Redesigning an antibody Fv against a bacterial hydrolase

Target, a bacterial hydrolase: MALPLAPRPTVIYVDVDDTLVRSFGSKRIPMFPMVERVRELHERGAELYCWSTGGAAYARQTATELGLADCFVAFLPKPHLLLDDVAVKDWRMREVHPSEAPSRDVEELLRRPG

Starting Fv, with heavy (HC) and light (LC) chains each numbered sequentially: VH: EVQLEESGPELVKPGASVKISCKASGYNFTDYLYNWLRQKPGQGLEWIGWVFYPYTEINEKFKDKATLTADTSSSIVYMHLSSLTSDDNAVYFCTRYSGDPKGHYWGEGTLLTVSS VL: DILMTQTPLSLPVSLGDQASISCRSSQSLLSDNGNNYLEWYLQKPGQSPTLLIYKASNRYSGVPDRFSGSGSGTDFTLKISRVEAEDLGVYYCFQALDTPFTFGAGTKLEVK

The two are predicted to dock like this:
Amino acid sequence: MALPLAPRPTVIYVDVDDTLVRSFGSKRIPMFPMVERVRELHERGAELYCWSTGGAAYARQTATELGLADCFVAFLPKPHLLLDDVAVKDWRMREVHPSEAPSRDVEELLRRPG
Amino acid sequence: EVQLEESGPELVKPGASVKISCKASGYNFTDYLYNWLRQKPGQGLEWIGWVFYPYTEINEKFKDKATLTADTSSSIVYMHLSSLTSDDNAVYFCTRYSGDPKGHYWGEGTLLTVSS
Amino acid sequence: DILMTQTPLSLPVSLGDQASISCRSSQSLLSDNGNNYLEWYLQKPGQSPTLLIYKASNRYSGVPDRFSGSGSGTDFTLKISRVEAEDLGVYYCFQALDTPFTFGAGTKLEVK
């Protein structure tokens, strides 16, 4: 019996500062609506990656402090250089601001481009 | 468009108190951090404190002078200044921080004059 | 408290010249998240300060590309590649790493 070809999960990258925590200098205050939305997206089957200009260890530590570490497949630094033949602005990728993401319909956030 | 509308100029007598307001129009008030700063005539800028509802922090220098509050239903941040003297003469600014490249706003300033 | 030292305090220029303003902090402004919490503001007479540069090197929306910020840790520089009349005023650096947040004393950019 051949297995059906499963649709790939929606892949979502989540930033740390001013996304999961309000970062104002040394202050890092949890943004609980976004923390809850990330947990919900994980429960709904999204493939989540956490990234930061502060690097992978910083991203992992912050996600751990928030109780979200198990929601993420991996923790990544944000790149200083991207070697790609397509500019990021031309990628088939949606960008949703963290002030909007908690109020949007979760099914809309899970919708794949295209 | 987001705007920060500060209350109008205040002329008060020494020893009085005043409550300066900063009304944030537009988006979700509690998602943003608001600063209060002052600038005395001919001088530089000083940070007084911040509000990120329900959290606040006050510069130790102003702990007995200023109290910061917020009314989330009306989207207003308040600063209460007490025991006013001419040393408090300044323009008082509120600002909004959001981490957004377009999300940093300043109010027009509230001129406070404490007359002898 | 983090002390912010600006030099020079007065910077006379001819229009069209390059201008460079230095800001030094008494402690590193580099956070664990990889950002330097240093901002540059311009205040024209009778106006609120306007944000030029945030996180040491990022131009705020609408700021002309003749403005550039650089530096990390304790030493920061604002450069204006060709000074225009609209650039005249007082420039402030500001640290937003630790409370109390603090400003430099200002640099007055003026025509010589």

All structures and binding outcomes here are computational predictions, and none has been measured.

1. What happens when HC Y55Q and LC Y37L are made together? Result: The modelled interface deteriorates. In the template, the best design so far, HC Tyr55 in CDR-H2 rests against target Ile29, and LC Tyr37 in CDR-L1 against target Gly25. The variant cannot be placed reliably, so its contacts are unknown and neither change can be singled out.

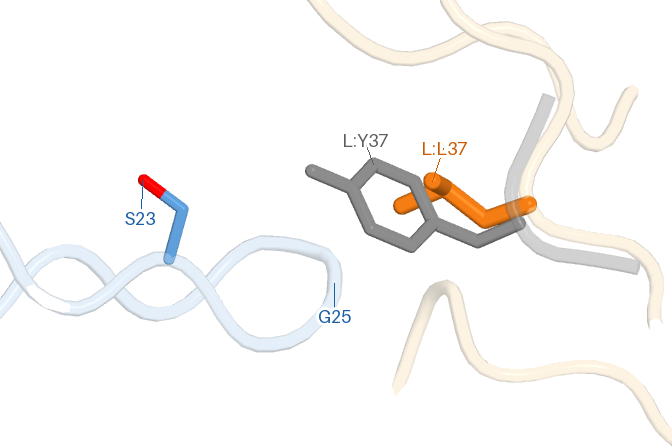
LC Y37L overlaid on the earlier pose near target Ser23 and Gly25, with the old side chain gray, the new one orange and target residues blue. Dashes in these pictures mark polar contacts in a single prediction; only those that persist from model to model count as bonds in the text.

2. How does HC Y27V, in CDR-H1, fare? Result: The variant is predicted to bind worse. HC Tyr27 has no stable contact with the target, yet valine here leaves the binding pose uncertain. The ring may support the loop's shape, but the contacts offer no explanation.

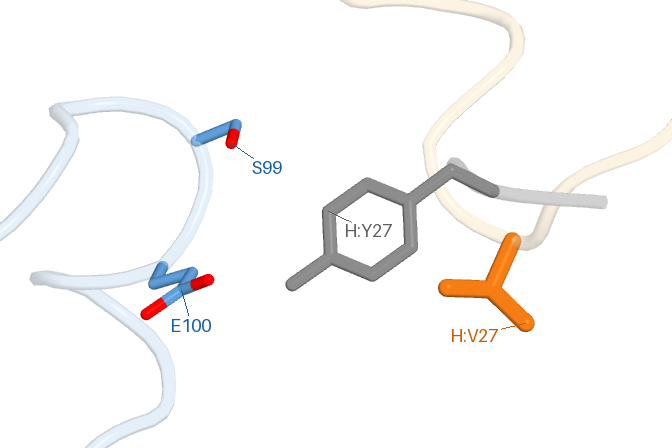
HC Y27V overlaid on the earlier pose, with target Ser99 and Glu100.

3. What does LC L97Y do in CDR-L3? Result: Computed binding goes up, and the change enters the template. Like leucine, tyrosine lies against target Gly25 and hydrogen-bonds through the backbone to target Ser26. A flat ring may cover this small-residue turn better, although the contacts themselves are unchanged.

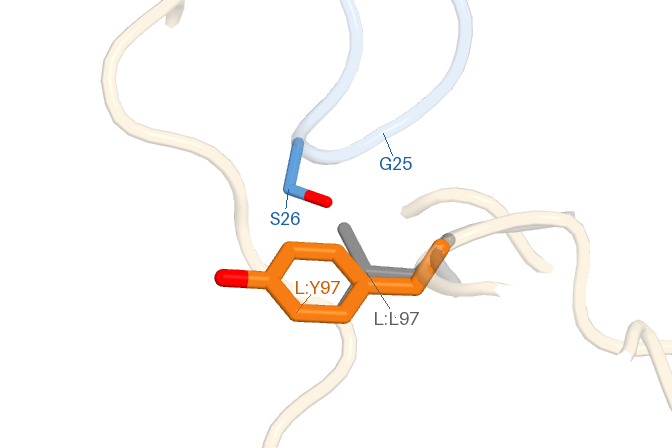
LC L97Y beside target Gly25 and Ser26.

4. What follows from HC D31E in CDR-H1? Result: Computed binding goes down. The longer acid keeps the backbone hydrogen bond to target Arg22 and reaches target Ser99. However, HC Tyr97 loses its contact with Arg22 and its hydrogen bond to the backbone of target Ser23. The extra reach apparently does not repay the disturbance.

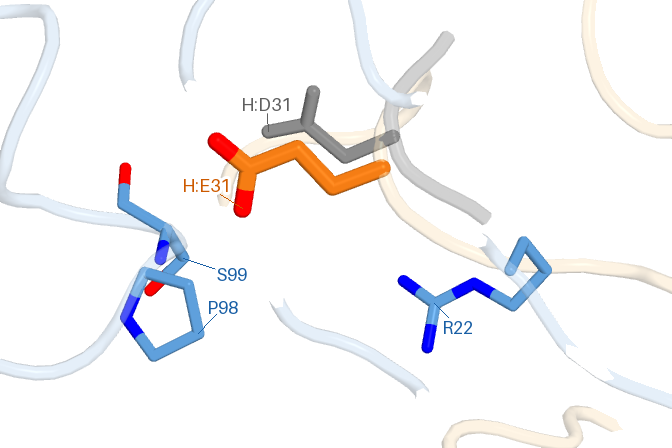
HC D31E with target Arg22, Pro98 and Ser99.

5. And HC D31M, at the same position? Result: The modelled interface improves, so methionine is kept. It preserves the bond to target Arg22 and settles against target Pro33, Ser99 and Pro102. HC Tyr27 and Tyr32 gain hydrogen bonds to target Glu100 and Ser99, respectively. The bond from HC Tyr97 to target Ser23 disappears here too, so that loss alone is unlikely to explain round 4. A flexible, nonpolar side chain probably suits this proline-rich surface better than either acid.

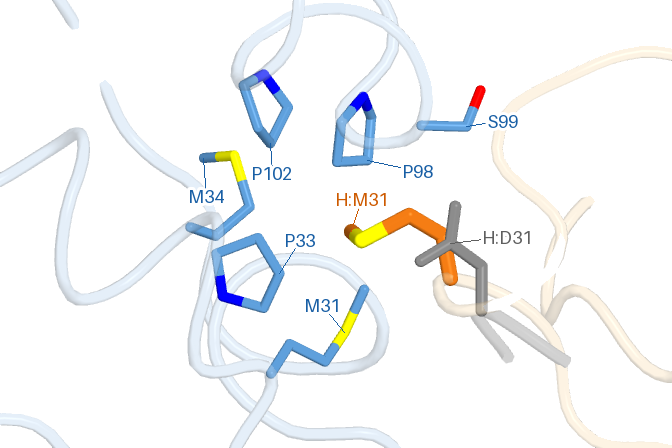
HC D31M among target Met31, Pro33, Met34, Pro98, Ser99 and Pro102.

6. What comes of pairing LC N33K with LC Y37N in CDR-L1? Result: The pair is predicted to bind better and is carried forward. LC Asn33 hydrogen-bonds to target Asp17 and touches target Tyr58, whereas lysine forms a salt bridge with Asp17. LC Asn37 gives up most of tyrosine's contact with target Ser23, Phe24 and Gly25. Meanwhile, HC Met31 shifts from target Pro33 toward target Met31 and His97. Either the charge pairing or this resettling could be responsible.

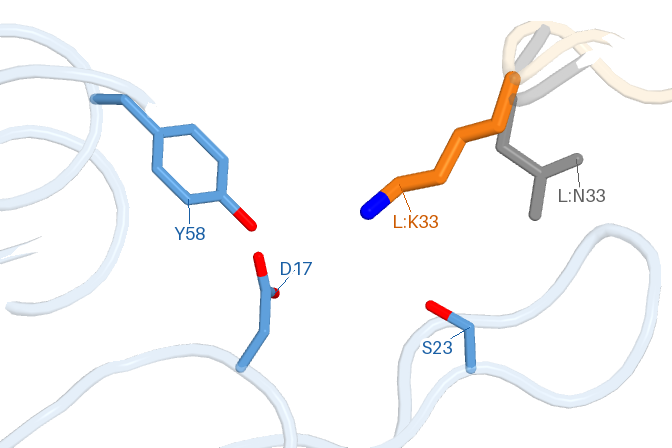
LC N33K with target Asp17, Ser23 and Tyr58, the old binder overlaid on the new pose.

7. How does the template respond to HC Y55L, HC Y97I, HC G99E and LC D98K? Result: The modelled interface deteriorates. HC Leu55 only grazes target Ile29 and Pro30, which tyrosine covers. In CDR-H3, HC Ile97 still meets target Phe24, and HC Glu99 adds contact with target Ser23. In CDR-L3, LC Lys98 touches target Ser26 without aspartate's hydrogen bond. Thinner nonpolar contact and the missing bond are plausible causes, but they cannot be separated.

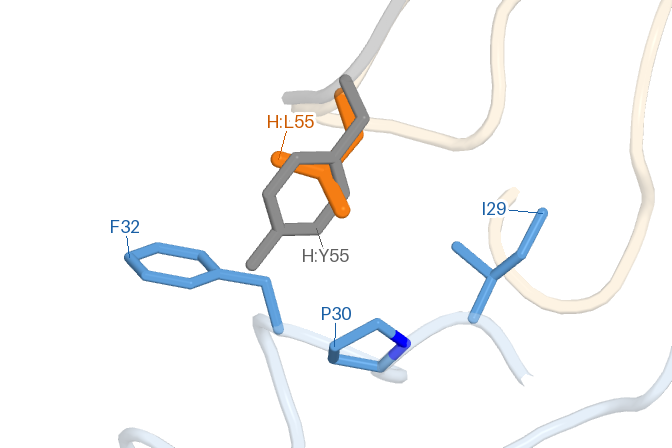
HC Y55L near target Ile29, Pro30 and Phe32.

8. What is the effect of HC S98D with LC S31D? Result: Up goes computed binding, and both changes stay. In CDR-H3, HC Ser98 hardly reaches target Arg22, while aspartate makes a backbone hydrogen bond to it. LC position 31, in CDR-L1, only brushes target Gly25 before and after. An acid near arginine is chemically sensible, though neither change is tested alone.

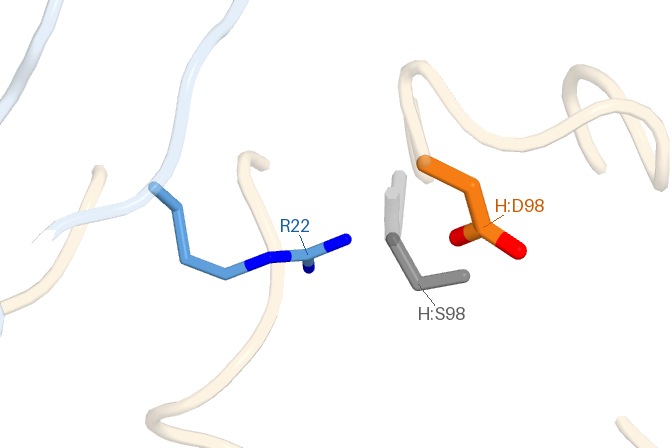
HC S98D beside target Arg22.

9. What if HC M31D restores the starting residue? Result: The design is predicted to bind far worse. Aspartate retains the bond to target Arg22 and contact with target Ser99, but loses methionine's reach to target Met31 and His97. HC Asp98 also loses its bond to Arg22. This single change reinforces the inference that nonpolar bulk matters here, and the template keeps methionine.

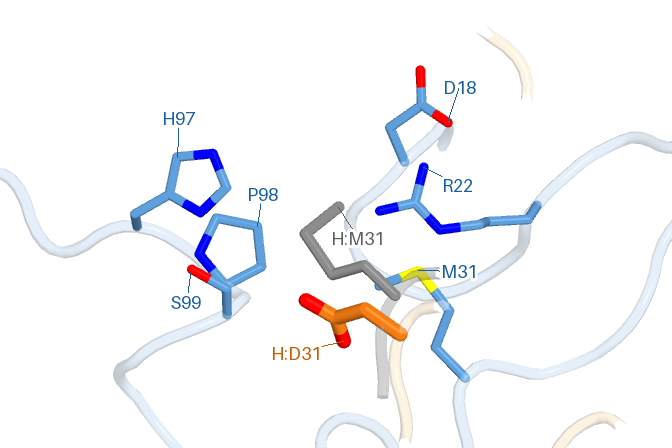
HC M31D with target Asp18, Arg22, Met31, His97, Pro98 and Ser99.

10. What does reversing a CDR-H3 charge with HC D100K do? Result: Computed binding is about level, and the template stands. The aspartate has no lasting target contact, and lysine just approaches target Asp18. Opposite charges are near each other, but no salt bridge forms.

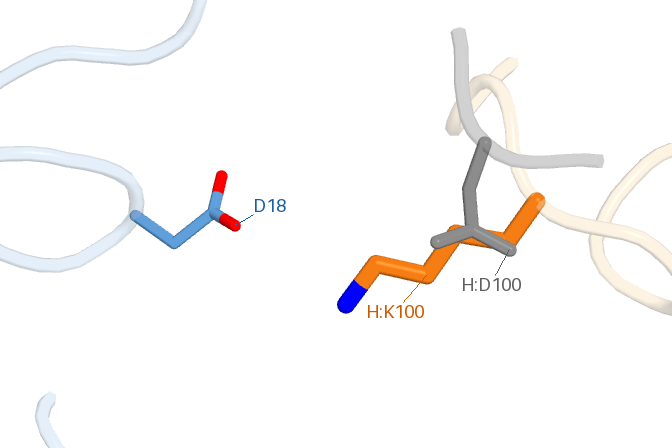
HC D100K near target Asp18.

11. What if HC D100K comes with HC K102G, LC Y60F and LC F101Y? Result: The modelled interface improves, and all four are adopted. HC Lys100 now forms a salt bridge with target Asp18. HC position 102 (CDR-H3) and LC position 60 (CDR-L2) remain clear of the target, while LC Tyr101 (CDR-L3) newly skims target Phe24. Since the lysine alone makes little difference, the gain seems to need at least one companion. Glycine may let CDR-H3 bend to bring the charges together.

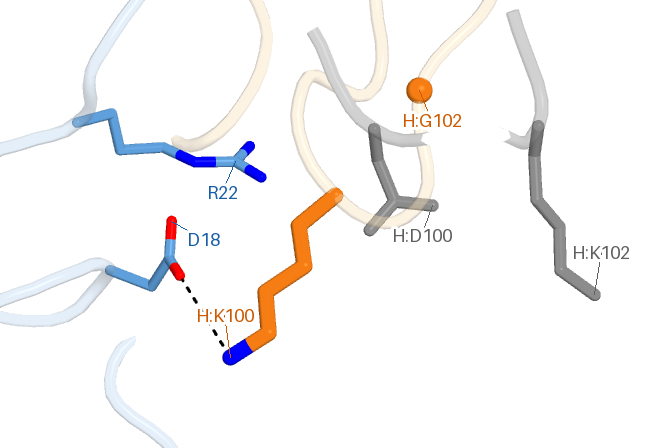
HC D100K and HC K102G with target Asp18 and Arg22.

12. How do HC N28G, HC H104T and LC A96N fare together? Result: This variant is predicted to bind better and becomes the template. In CDR-H1, HC Gly28 gives up asparagine's hydrogen bond to target Ser99. HC position 104 (CDR-H3) stays off the target, and LC position 96 (CDR-L3) remains at its fringe, near target Gly25. Elsewhere, HC Lys100 adds a backbone hydrogen bond to target Arg22, and LC Asp98 closes against target Ser26. The benefit may therefore come indirectly, through loop positioning.

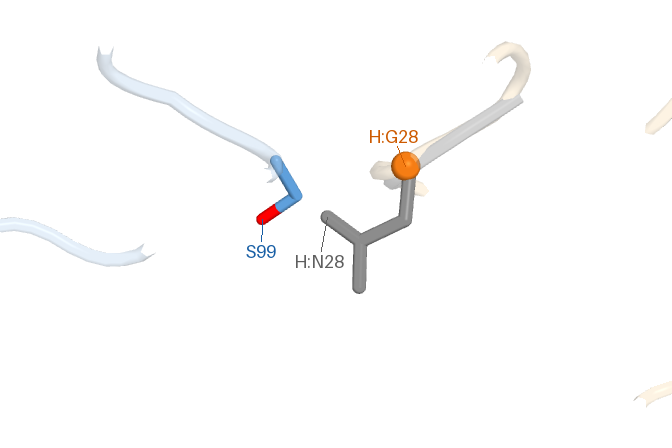
HC N28G near target Ser99.

13. What happens with HC F52G, LC Y97W and LC D98S? Result: Computed binding goes down sharply. HC Phe52 in CDR-H2 nestles among target Arg22, Phe24, Ile29 and Met31, and glycine leaves only a faint touch on Ile29. HC Asp98 and Lys100 also lose their bonds to Arg22. LC Trp97 preserves tyrosine's contacts, but LC Ser98 drops the hydrogen bond to target Ser26 and the salt bridge to target Lys27. Removing the central phenylalanine is the likeliest cause, though it is not isolated.

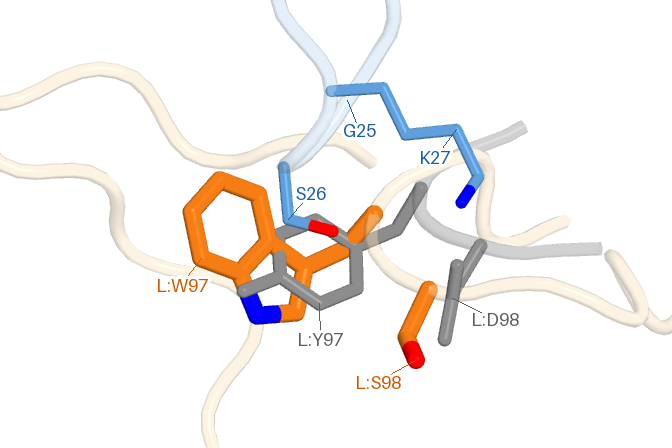
LC Y97W and LC D98S with target Gly25, Ser26 and Lys27.

14. What about LC K33G with LC D98Y? Result: The variant is predicted to bind about as well as the template, which is retained. By now LC Lys33 only skirts target Asp17 and Ser23, so glycine forfeits little. LC Tyr98 leans on target Ser26 without aspartate's hydrogen bond or its salt bridge to target Lys27. Those polar links appear replaceable, unless the two changes offset each other.

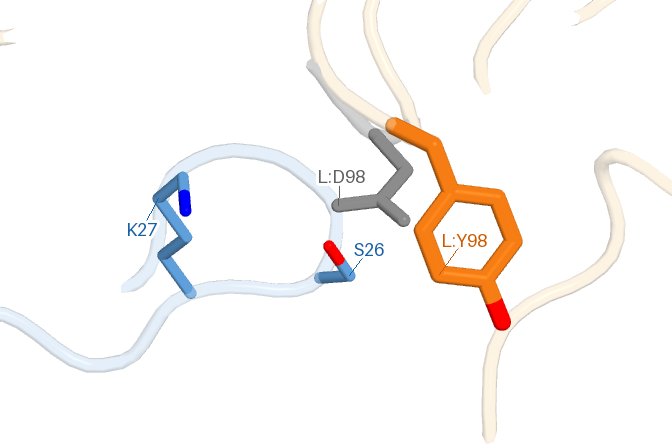
LC D98Y beside target Ser26 and Lys27.

15. What does LC T99E do in CDR-L3? Result: The modelled interface deteriorates greatly. Both threonine and glutamate lie against target Lys27, and the new acid makes no salt bridge. Across the interface, HC Phe52 loses contact with target Phe24, HC Tyr53 with target Pro33, and HC Tyr55 with target Phe32, while other contacts appear. Lys27 already pairs with HC Glu57 and LC Asp98, so another acid may crowd the site and shift the fit.

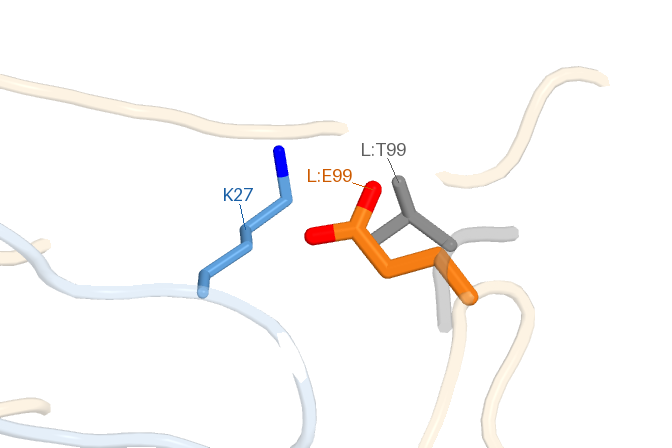
LC T99E beside target Lys27.

16. How does HC F52M fare alongside LC D31E? Result: The pair is predicted to bind much worse. HC Met52 still reaches target Arg22, Ile29 and Met31, but misses target Phe24. LC Glu31 loses aspartate's contact with target Gly25, and HC Thr30, Tyr53 and Tyr55 lose contacts with target Phe32 or Pro33. Together with round 13, this suggests that HC position 52 needs its ring, although LC D31E may share the cost.

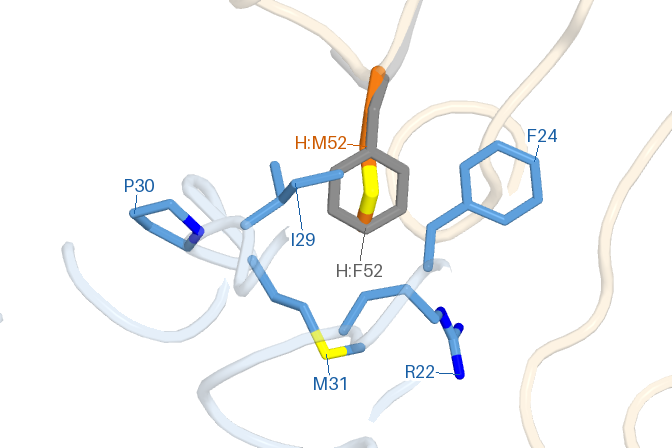
HC F52M among target Arg22, Phe24, Ile29, Pro30 and Met31.

The best design is the template from round 12, predicted with a confident interface and far better binding than the start. It carries HC N28G, D31M, S98D, D100K, K102G and H104T, and LC S31D, N33K, Y37N, Y60F, A96N, L97Y and F101Y.

Final sequence: VH: EVQLEESGPELVKPGASVKISCKASGYGFTMYLYNWLRQKPGQGLEWIGWVFYPYTEINEKFKDKATLTADTSSSIVYMHLSSLTSDDNAVYFCTRYDGKPGGTYWGEGTLLTVSS VL: DILMTQTPLSLPVSLGDQASISCRSSQSLLDDKGNNNLEWYLQKPGQSPTLLIYKASNRFSGVPDRFSGSGSGTDFTLKISRVEAEDLGVYYCFQNYDTPYTFGAGTKLEVK

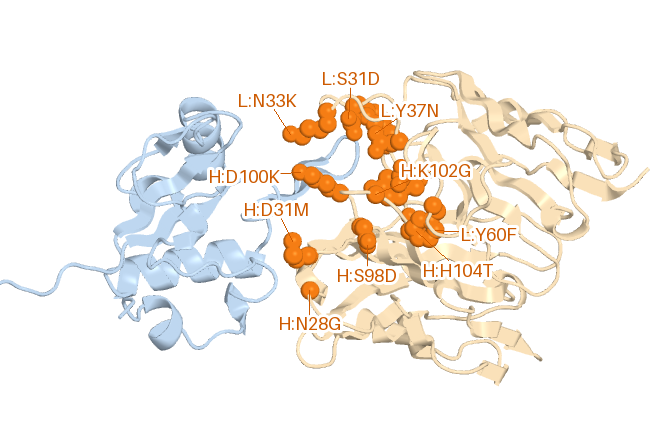
The whole final complex, target pale blue and binder pale orange, with side chains that differ from the start as orange spheres.

What does this target want from a binder? The predictions favor nonpolar cover over the target stretch from Phe24 to Pro33, supplied by HC Trp50, Phe52, Tyr53, Tyr55 and Tyr97. Single changes give the firmest support to methionine at HC 31, reaching target Met31 and His97 through Ser99, and to tyrosine at LC 97, over target Gly25 and Ser26.

Around this core, the models favor HC Asp98 by target Arg22, HC Lys100 by target Asp18 when its companion changes are present, and the existing HC Glu57 by target Lys27. They disfavor acids at HC 31, glutamate at LC 99 and valine at HC 27. Combined changes also argue, less firmly, against removing the rings at HC 52 and 55. An opposite charge nearby is not enough in these models: it seems to help only when the loop can place it without upsetting the surrounding fit.